# Fitting a minibinder to 7,8-dihydroneopterin aldolase

Our target is 7,8-dihydroneopterin aldolase from Alphaproteobacteria: MNAPQRLQCGTSRRIFVRDLIIPAMIGVYDHEKNAHQLVCINVDLTTDDKGAALIDDFNNTVSYETAVNGIKKIIAAGHINLVETLADKIAEFCLADARVHSVKVKVEKPDIVPEAAGVGVEIERYQMLRVDLPDAG

Our starting design is a 73-residue minibinder: QTAEEEYNEIMEQFEELRENYQKRIEAIMSSGEDPEELVELYFKSKAQKEVLRKALAKVEAEMAKEKKGGKNQ

The predicted pose of the binder on its target:
């Protein structure tokens, strides 16, 4: 009879990167292909916090440092045309760790549209679950 | 003098801001300067752009008034 205690102990952890400013080769205009732009990146990872507080071990936790390093590698790999593509690559990288249940990624470019404070994209992606439906009875 | 001339001046200032921002990014990247200068540049440029956006909104409002108030007479 542990359902009520499971509800009280069932928590998640949000690990985040806030306002990561990185120079990136990004955009579709010809002059953008040879020049850096600063992008502002925000990432939120939702993970299971089971066991992390009981074991003080880096290998048992999802690391924001790993996320930042992954973002840097994605940007350094070459020119990216769309902010959506950058956001998707970041989400895919984070979700490669099965312990990450969801990731929210915001990528903002500040200087493309004079009338706007910035333009960009925000996406949310979830770890894939396989659901066995009806034949299991 | 005219609202249209003010509009054009503000749009020119946007372009100058963008060009100076780009030159500063490349200078920082070329010199190996630390990431904190990139962060400062990002937010400073964003604040300067906001000042221009507010000025543009005022001019656009004046242009809309001139069209309604004096267009057909």
């Amino acid at each position: 009879m542990n359902a009520p205690q499971r509800l009280q102990c069932g928590t998640s952890r949000r690990i985040f990167v806030r306002d990561l400013i990185i120079p990136a080769m990004i955009g579709v205009y010809d002059h953008e292909k040879n020049a850096h732009q600063l992008v502002c990146i925000n990432v939120d990872l939702t993970t299971d916090d089971k066991g992390a507080a009981l074991i003080d071990d880096f290998n048992n936790t999802v690391s924001y440092e790993t996320a930042v390093n992954g973002i840097k590698k994605i940007i350094a790999a070459g020119h990216i045309n769309l902010v959506e593509t950058l956001a998707d690559k970041i989400a895919e990288f984070c979700l490669a760790d099965a312990r990450v249940h969801s990731v929210k990624v915001k990528v903002e470019k500040p200087d493309i549209v004079p009338e706007a404070a910035g333009v960009g994209v925000e996406i949310e992606r979830y770890q894939m679950l396989r659901v066995d439906l009806p034949d299991a009875g | 003098q005219t609202a249209e001339e003010e509009y054009n001046e503000i749009m020119e200032q946007f372009e100058e801001l963008r060009e100076n921002y780009q030159k500063r990014i490349e200078a920082i990247m070329s010199s190996g300067e630390d990431p904190e200068e990139l962060v400062e540049l990002y937010f400073k440029s964003k604040a300067q752009k906001e000042v221009l956006r507010k000025a543009l909104a005022k001019v656009e409002a004046e242009m809309a008034k001139e069209k309604k108030g004096g267009k057909n007479q």

Let's begin with the site. The target's strands present Ile21, Pro23, Leu38 and Cys40, a largely nonpolar patch, with Glu108 alongside. Its loops contribute Asp19, His36 and the stretch from Pro110 to Ala117, which includes the acidic Asp111 and Glu115. The binder lays two helices across this surface.

Nothing here is measured; every structure and every effect on binding is computed. Each mutant is made from the best design so far, the baseline, and compared with it.

## R18Y and Y42R

We start with one substitution in each helix. The binder's Arg18 only grazes target His31 and Asp111, while its Tyr42 rests on target Ile21, Leu38, Cys40 and Pro110. This mutant's affinity is estimated to be far lower than the baseline's.

No reliable bound structure emerges. Putting a charge on a nonpolar patch is a plausible cause, but we cannot separate Y42R from R18Y. Neither is kept.

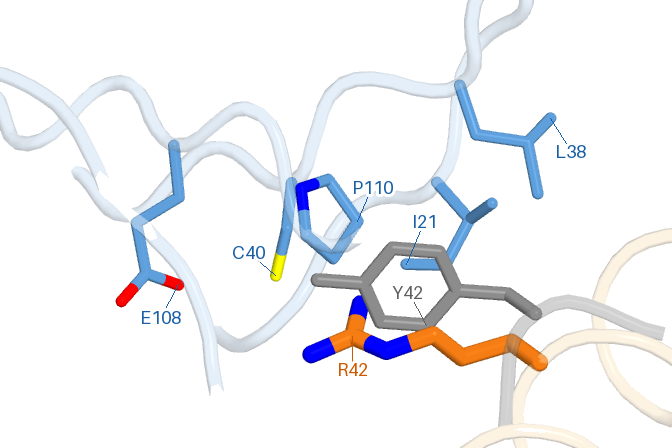
Y42R beside target Ile21, Leu38, Cys40, Glu108 and Pro110, with the old side chain gray, the new one orange and target residues blue. In every panel, a dashed line is a polar contact in that particular model; a bond that most other predictions lack is treated as absent in the text.

## K44R

Lys44, in the binder's second helix, has no lasting contact with the target. In the prediction, K44R appears to be neutral.

The arginine finds no partner either. Keeping the same charge away from the interface probably changes little, and the baseline stands.

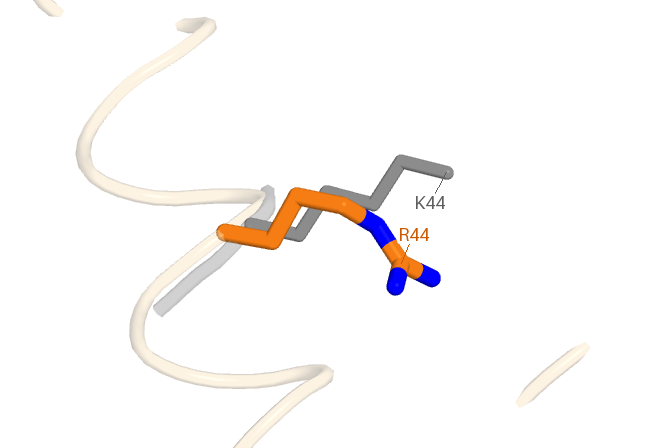
K44R, with no target residue near enough to be drawn.

## K49E

In the same helix, Lys49 hydrogen-bonds to the backbone of target Pro110, Val113 and Ala116, forms a salt bridge with Asp111 and leans on Pro114. Here's the takeaway for K49E: predicted binding deteriorates sharply.

The mutant cannot be placed on the target with confidence. Lysine can donate hydrogen bonds to several backbone carbonyls at once, whereas glutamate cannot and would probably be repelled by Asp111. We keep the lysine.

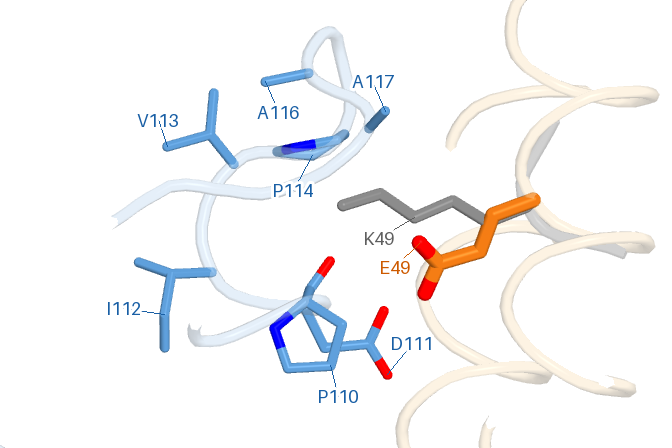
K49E, laid onto the earlier design's pose, with target Pro110 through Pro114, Ala116 and Ala117.

## E12R and F14R

In the binder's first helix, Glu12 has no steady partner and Phe14 sits against target Pro114. Following E12R and F14R, computed affinity stays about level with the baseline's.

Arg12 remains free, and Arg14 still meets Pro114, perhaps using its hydrocarbon stem in place of the ring. The binder's Arg53 loses contacts with target Glu115 and Ala116 at no evident net cost. We leave the pair behind.

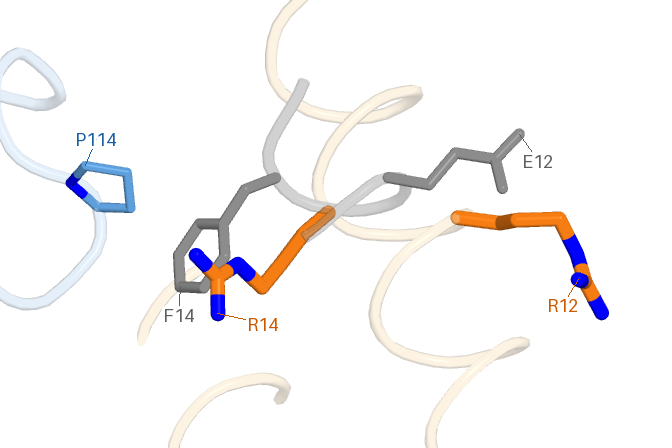
F14R and E12R, with target Pro114.

## A27E

Ala27 also lies in the first helix and makes no consistent target contact. When introduced into this binder, A27E has essentially no predicted effect on binding.

Glu27 stays off the target too, which probably explains the tolerance. Elsewhere, binder Arg18 picks up target Ile112, and contacts shift around binder Lys49 and Arg53. The baseline is unchanged.

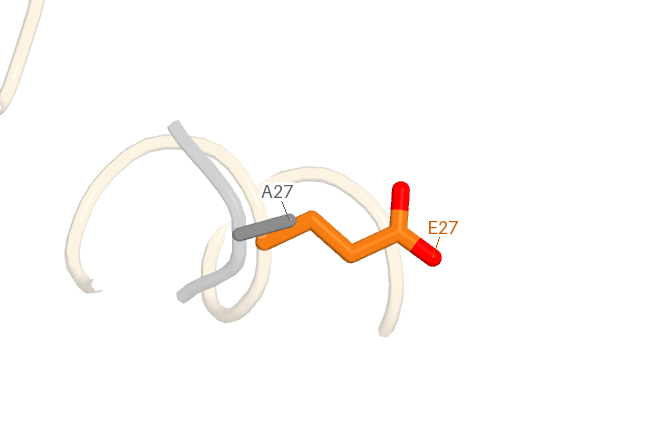
A27E, with no target residue within drawing distance.

## F43Y

Back in the second helix, Phe43 lies against target Asp19 and Ile21. The F43Y mutant's affinity is estimated to be close to the baseline's.

Tyr43 keeps Ile21 but no longer rests on Asp19. The added hydroxyl seems to offer no net benefit, and we do not adopt it.

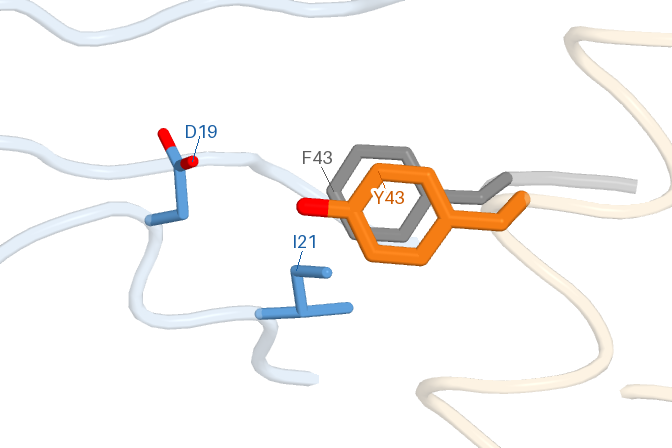
F43Y, with target Asp19 and Ile21.

## M29Q and K46R

The binder's Met29 touches target Pro23 and His36, and its Lys46 forms a salt bridge with target Glu108. As modelled, M29Q with K46R appears to compromise binding severely.

There is no trustworthy complex to inspect. Glutamine may be too polar to replace methionine, or arginine's broad head may not fit where lysine does. Either or both could be responsible, and both are dropped.

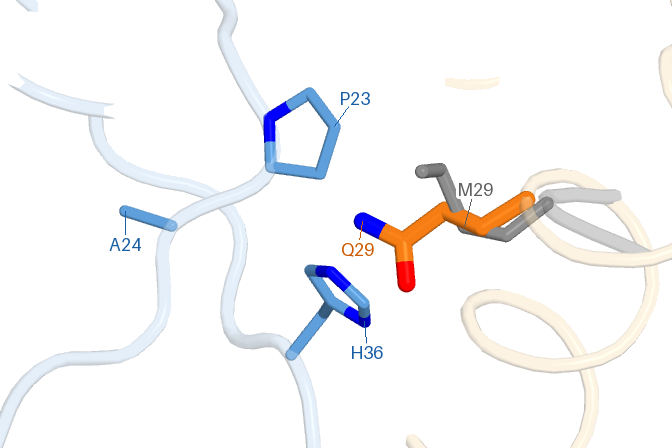
M29Q, laid onto the earlier design's pose, with target Pro23, Ala24 and His36.

## Y42W

We return to binder Tyr42, seated on target Ile21, Leu38, Cys40 and Pro110. The takeaway for Y42W is that predicted binding holds steady.

Tryptophan keeps those partners and adds target Val39 and Glu108, while the binder's Leu38 loses touch with the target's Leu38. The patch seems to accept a larger ring without rewarding it, so tyrosine stays.

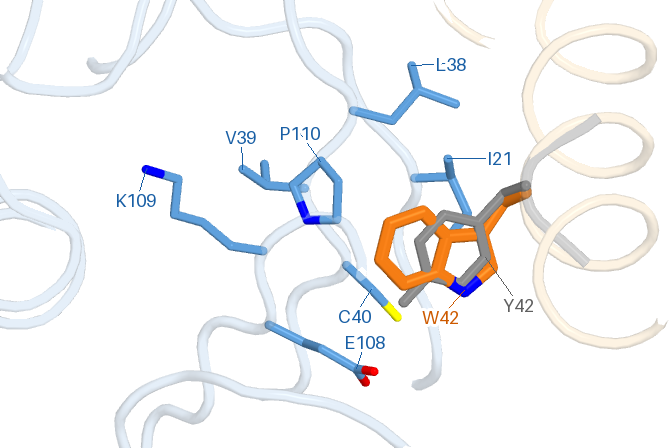
Y42W, with target Ile21, Leu38, Val39, Cys40, Glu108, Lys109 and Pro110.

## F14N and E26W

Binder Phe14 rests on target Pro114, and binder Glu26 hydrogen-bonds to the backbone of target His36. Following F14N and E26W, predicted affinity falls far below the baseline's.

The bound arrangement is too uncertain to read. Small, polar asparagine may cover the proline poorly, and bulky tryptophan may disrupt the backbone contact, but we cannot divide the blame. Neither goes forward.

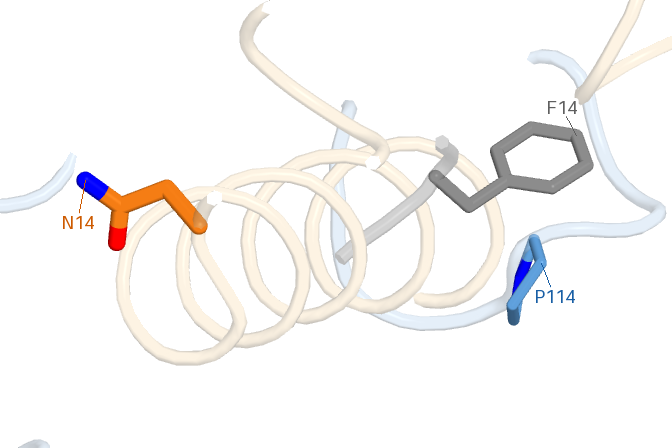
F14N, laid onto the earlier design's pose, with target Pro114.

## F43W

Now binder Phe43, against target Asp19 and Ile21, becomes tryptophan. In this binder, F43W is predicted to improve binding.

Trp43 touches the same residues, so the contacts alone do not explain the gain. Its larger ring system may cover this spot better than phenylalanine or tyrosine can. This mutant becomes the baseline.

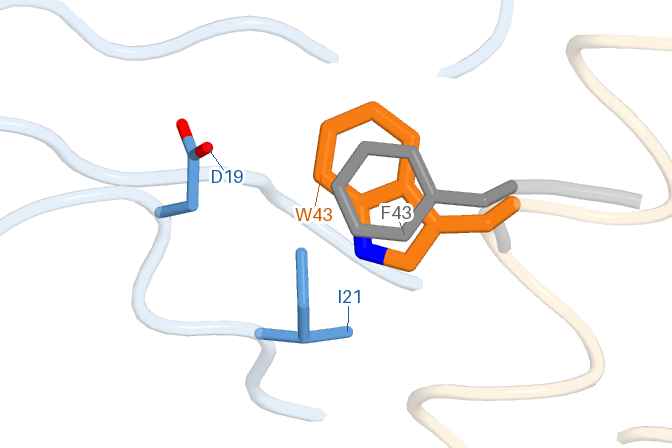
F43W, with target Asp19 and Ile21.

## F14M and Y42F

In this baseline, binder Phe14 meets target Pro114, and binder Tyr42 meets target Ile21, Leu38 and Cys40. The double mutant's affinity is estimated to be near the baseline's.

Met14 and Phe42 preserve those contacts, although binder Leu56 loses target Glu115. This suggests that the ring at position 42 matters more than its hydroxyl. The pair is not kept.

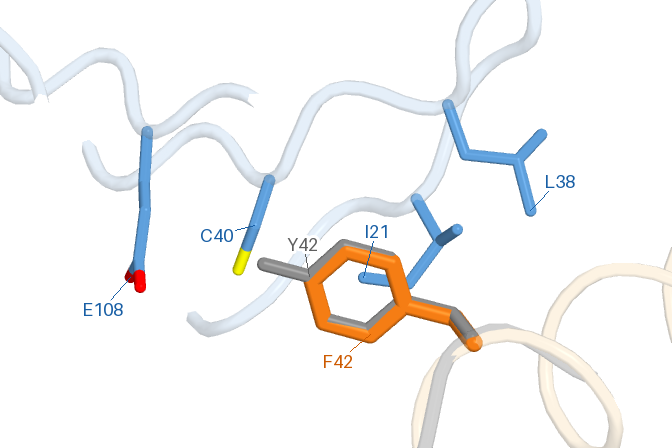
Y42F, with target Ile21, Leu38, Cys40 and Glu108.

## Y21E

Tyr21, in the binder's first helix, leans on target Leu38. By the calculation, Y21E appears to be neutral.

Glu21 only brushes that leucine, but binder Leu41 now contacts it, possibly making up for the missing ring. We continue with Tyr21.

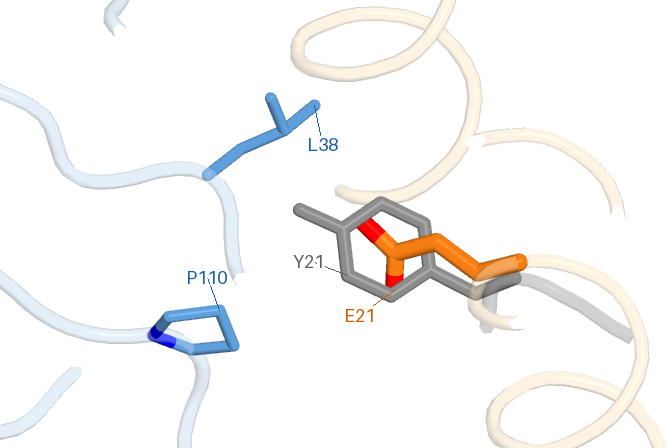
Y21E, with target Leu38 and Pro110.

## F14H and E33G

Binder Phe14 sits on target Pro114, while Glu33, in the loop between the binder's helices, has no regular target contact. Here's the takeaway for F14H with E33G: predicted binding improves.

His14 keeps Pro114 and also reaches target Ile112, while Gly33 stays clear of the target. The added contact may help, or glycine may ease the turn between helices; neither is tested alone. Both join Trp43 in the baseline.

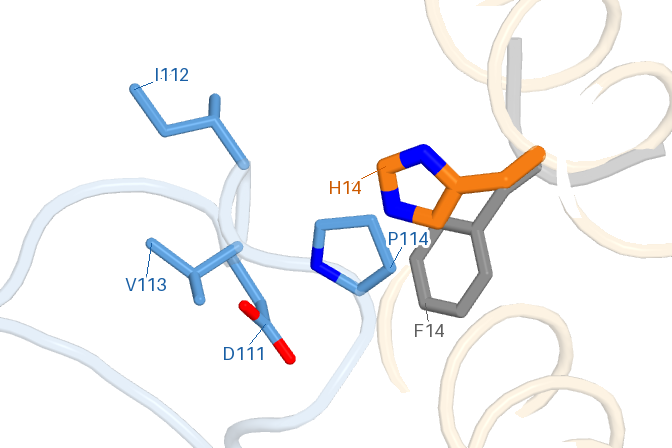
F14H, with target Asp111, Ile112, Val113 and Pro114.

## Q22R

Gln22, in the binder's first helix, hydrogen-bonds to the backbone of target His36. After Q22R, modelled affinity is maintained relative to the baseline.

Arg22 makes no lasting contact, which suggests that this hydrogen bond contributes little. Glutamine remains in place.

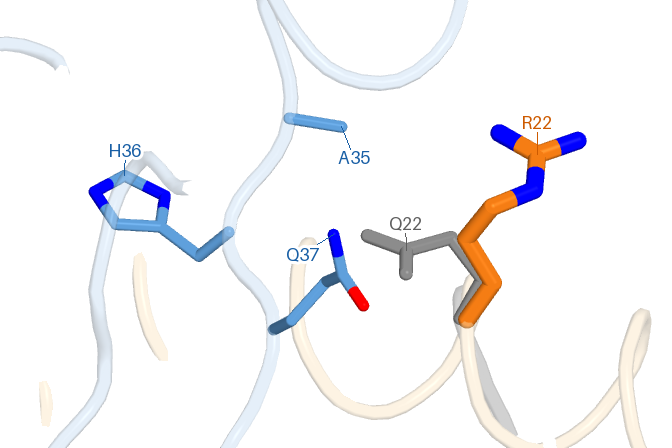
Q22R, with target Ala35, His36 and Gln37.

## S45F

Ser45, in the binder's second helix, has no steady partner on the target. When introduced here, S45F improves computed binding.

Phe45 settles against target Pro110 and Asp111, apparently spanning a gap that serine cannot. Binder Tyr7 gains a hydrogen bond to target Glu115, and binder Arg18 now rests on Asp111 and bonds to its backbone, while binder Lys49 stops packing there. The benefit may come from both the ring and these adjustments. S45F enters the baseline.

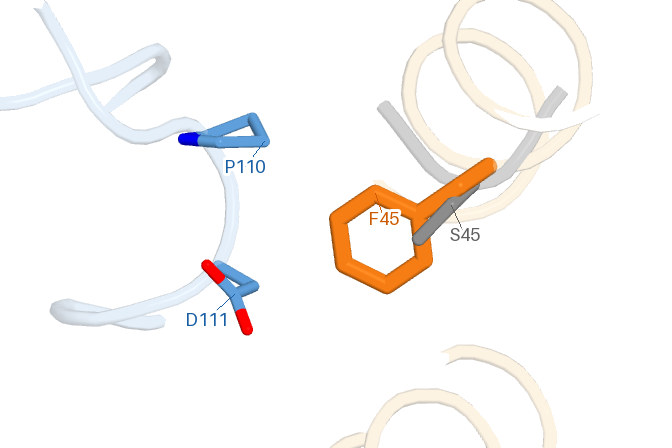
S45F, with target Pro110 and Asp111.

## R18V and L38I

Binder Arg18 now holds target Asp111 through packing, a salt bridge and a backbone hydrogen bond. The binder's Leu38 touches target Pro23 and Leu38. With R18V and L38I, affinity is estimated to be lower than the baseline's.

Ile38 keeps the same partners, but Val18 gives up Asp111 and merely grazes target Ile112. Binder Tyr21 and Phe45 also lose Asp111, and Tyr7 loses its bond to Glu115, although His14 and Trp43 pick up target Ile112 and Ile21, respectively. Losing the arginine looks the likelier cause, but no mutant isolates it. We discard both substitutions.

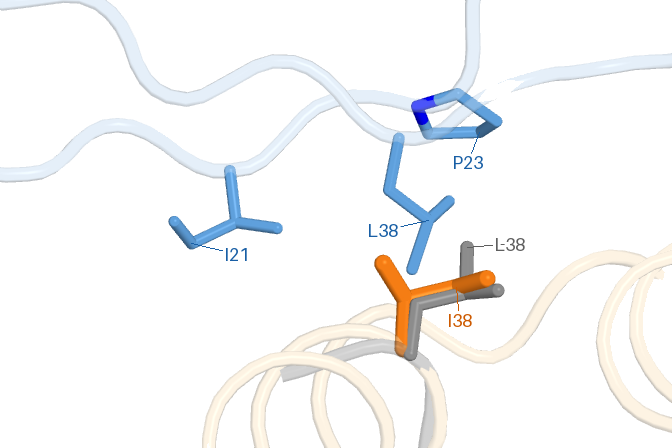
L38I, with target Ile21, Pro23 and Leu38.

## F14H, E33G, F43W and S45F together

The best design carries these four substitutions: QTAEEEYNEIMEQHEELRENYQKRIEAIMSSGGDPEELVELYWKFKAQKEVLRKALAKVEAEMAKEKKGGKNQ

It is predicted to bind far better than the starting design, and its interface is modelled with confidence.

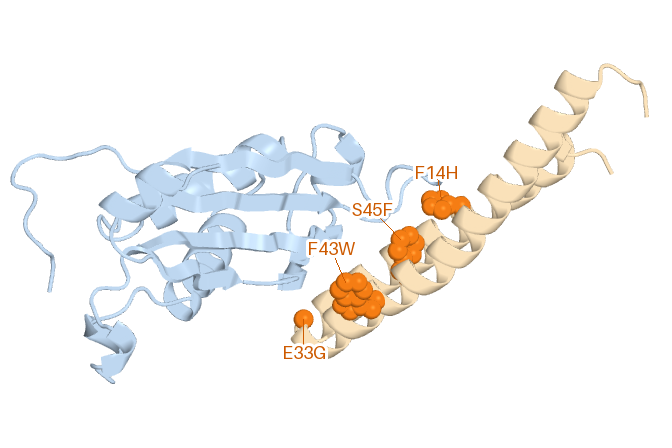
The whole final complex, with the target pale blue, the binder pale orange and side chains that differ from the start as orange spheres.

So what does this target want? Over its nonpolar strands, the predictions favor hydrophobic cover, supplied by binder Ile25, Met29, Leu38, Val39 and an aromatic residue at 42, where tyrosine, tryptophan and phenylalanine all serve. Next door at 43, near target Asp19, they prefer tryptophan to the smaller rings.

Along the target's Pro110 to Ala117 loop, they favor binder Lys49 donating hydrogen bonds to the backbone, Phe45 against Pro110 and Asp111, and probably Arg18 paired with Asp111. Position 14 accepts several side chains that reach target Pro114, with histidine's advantage seen only alongside Gly33. Binder Tyr21 and Gln22 appear replaceable.

Above all, the predictions argue against an acidic residue at 49. With less certainty, because the evidence comes from double mutants, they discourage charge at 42, removing Arg18, and the pairs M29Q with K46R and F14N with E26W. The favored binder keeps the nonpolar patch covered and offers the acidic loop aromatic packing, positive charge and hydrogen-bond donors.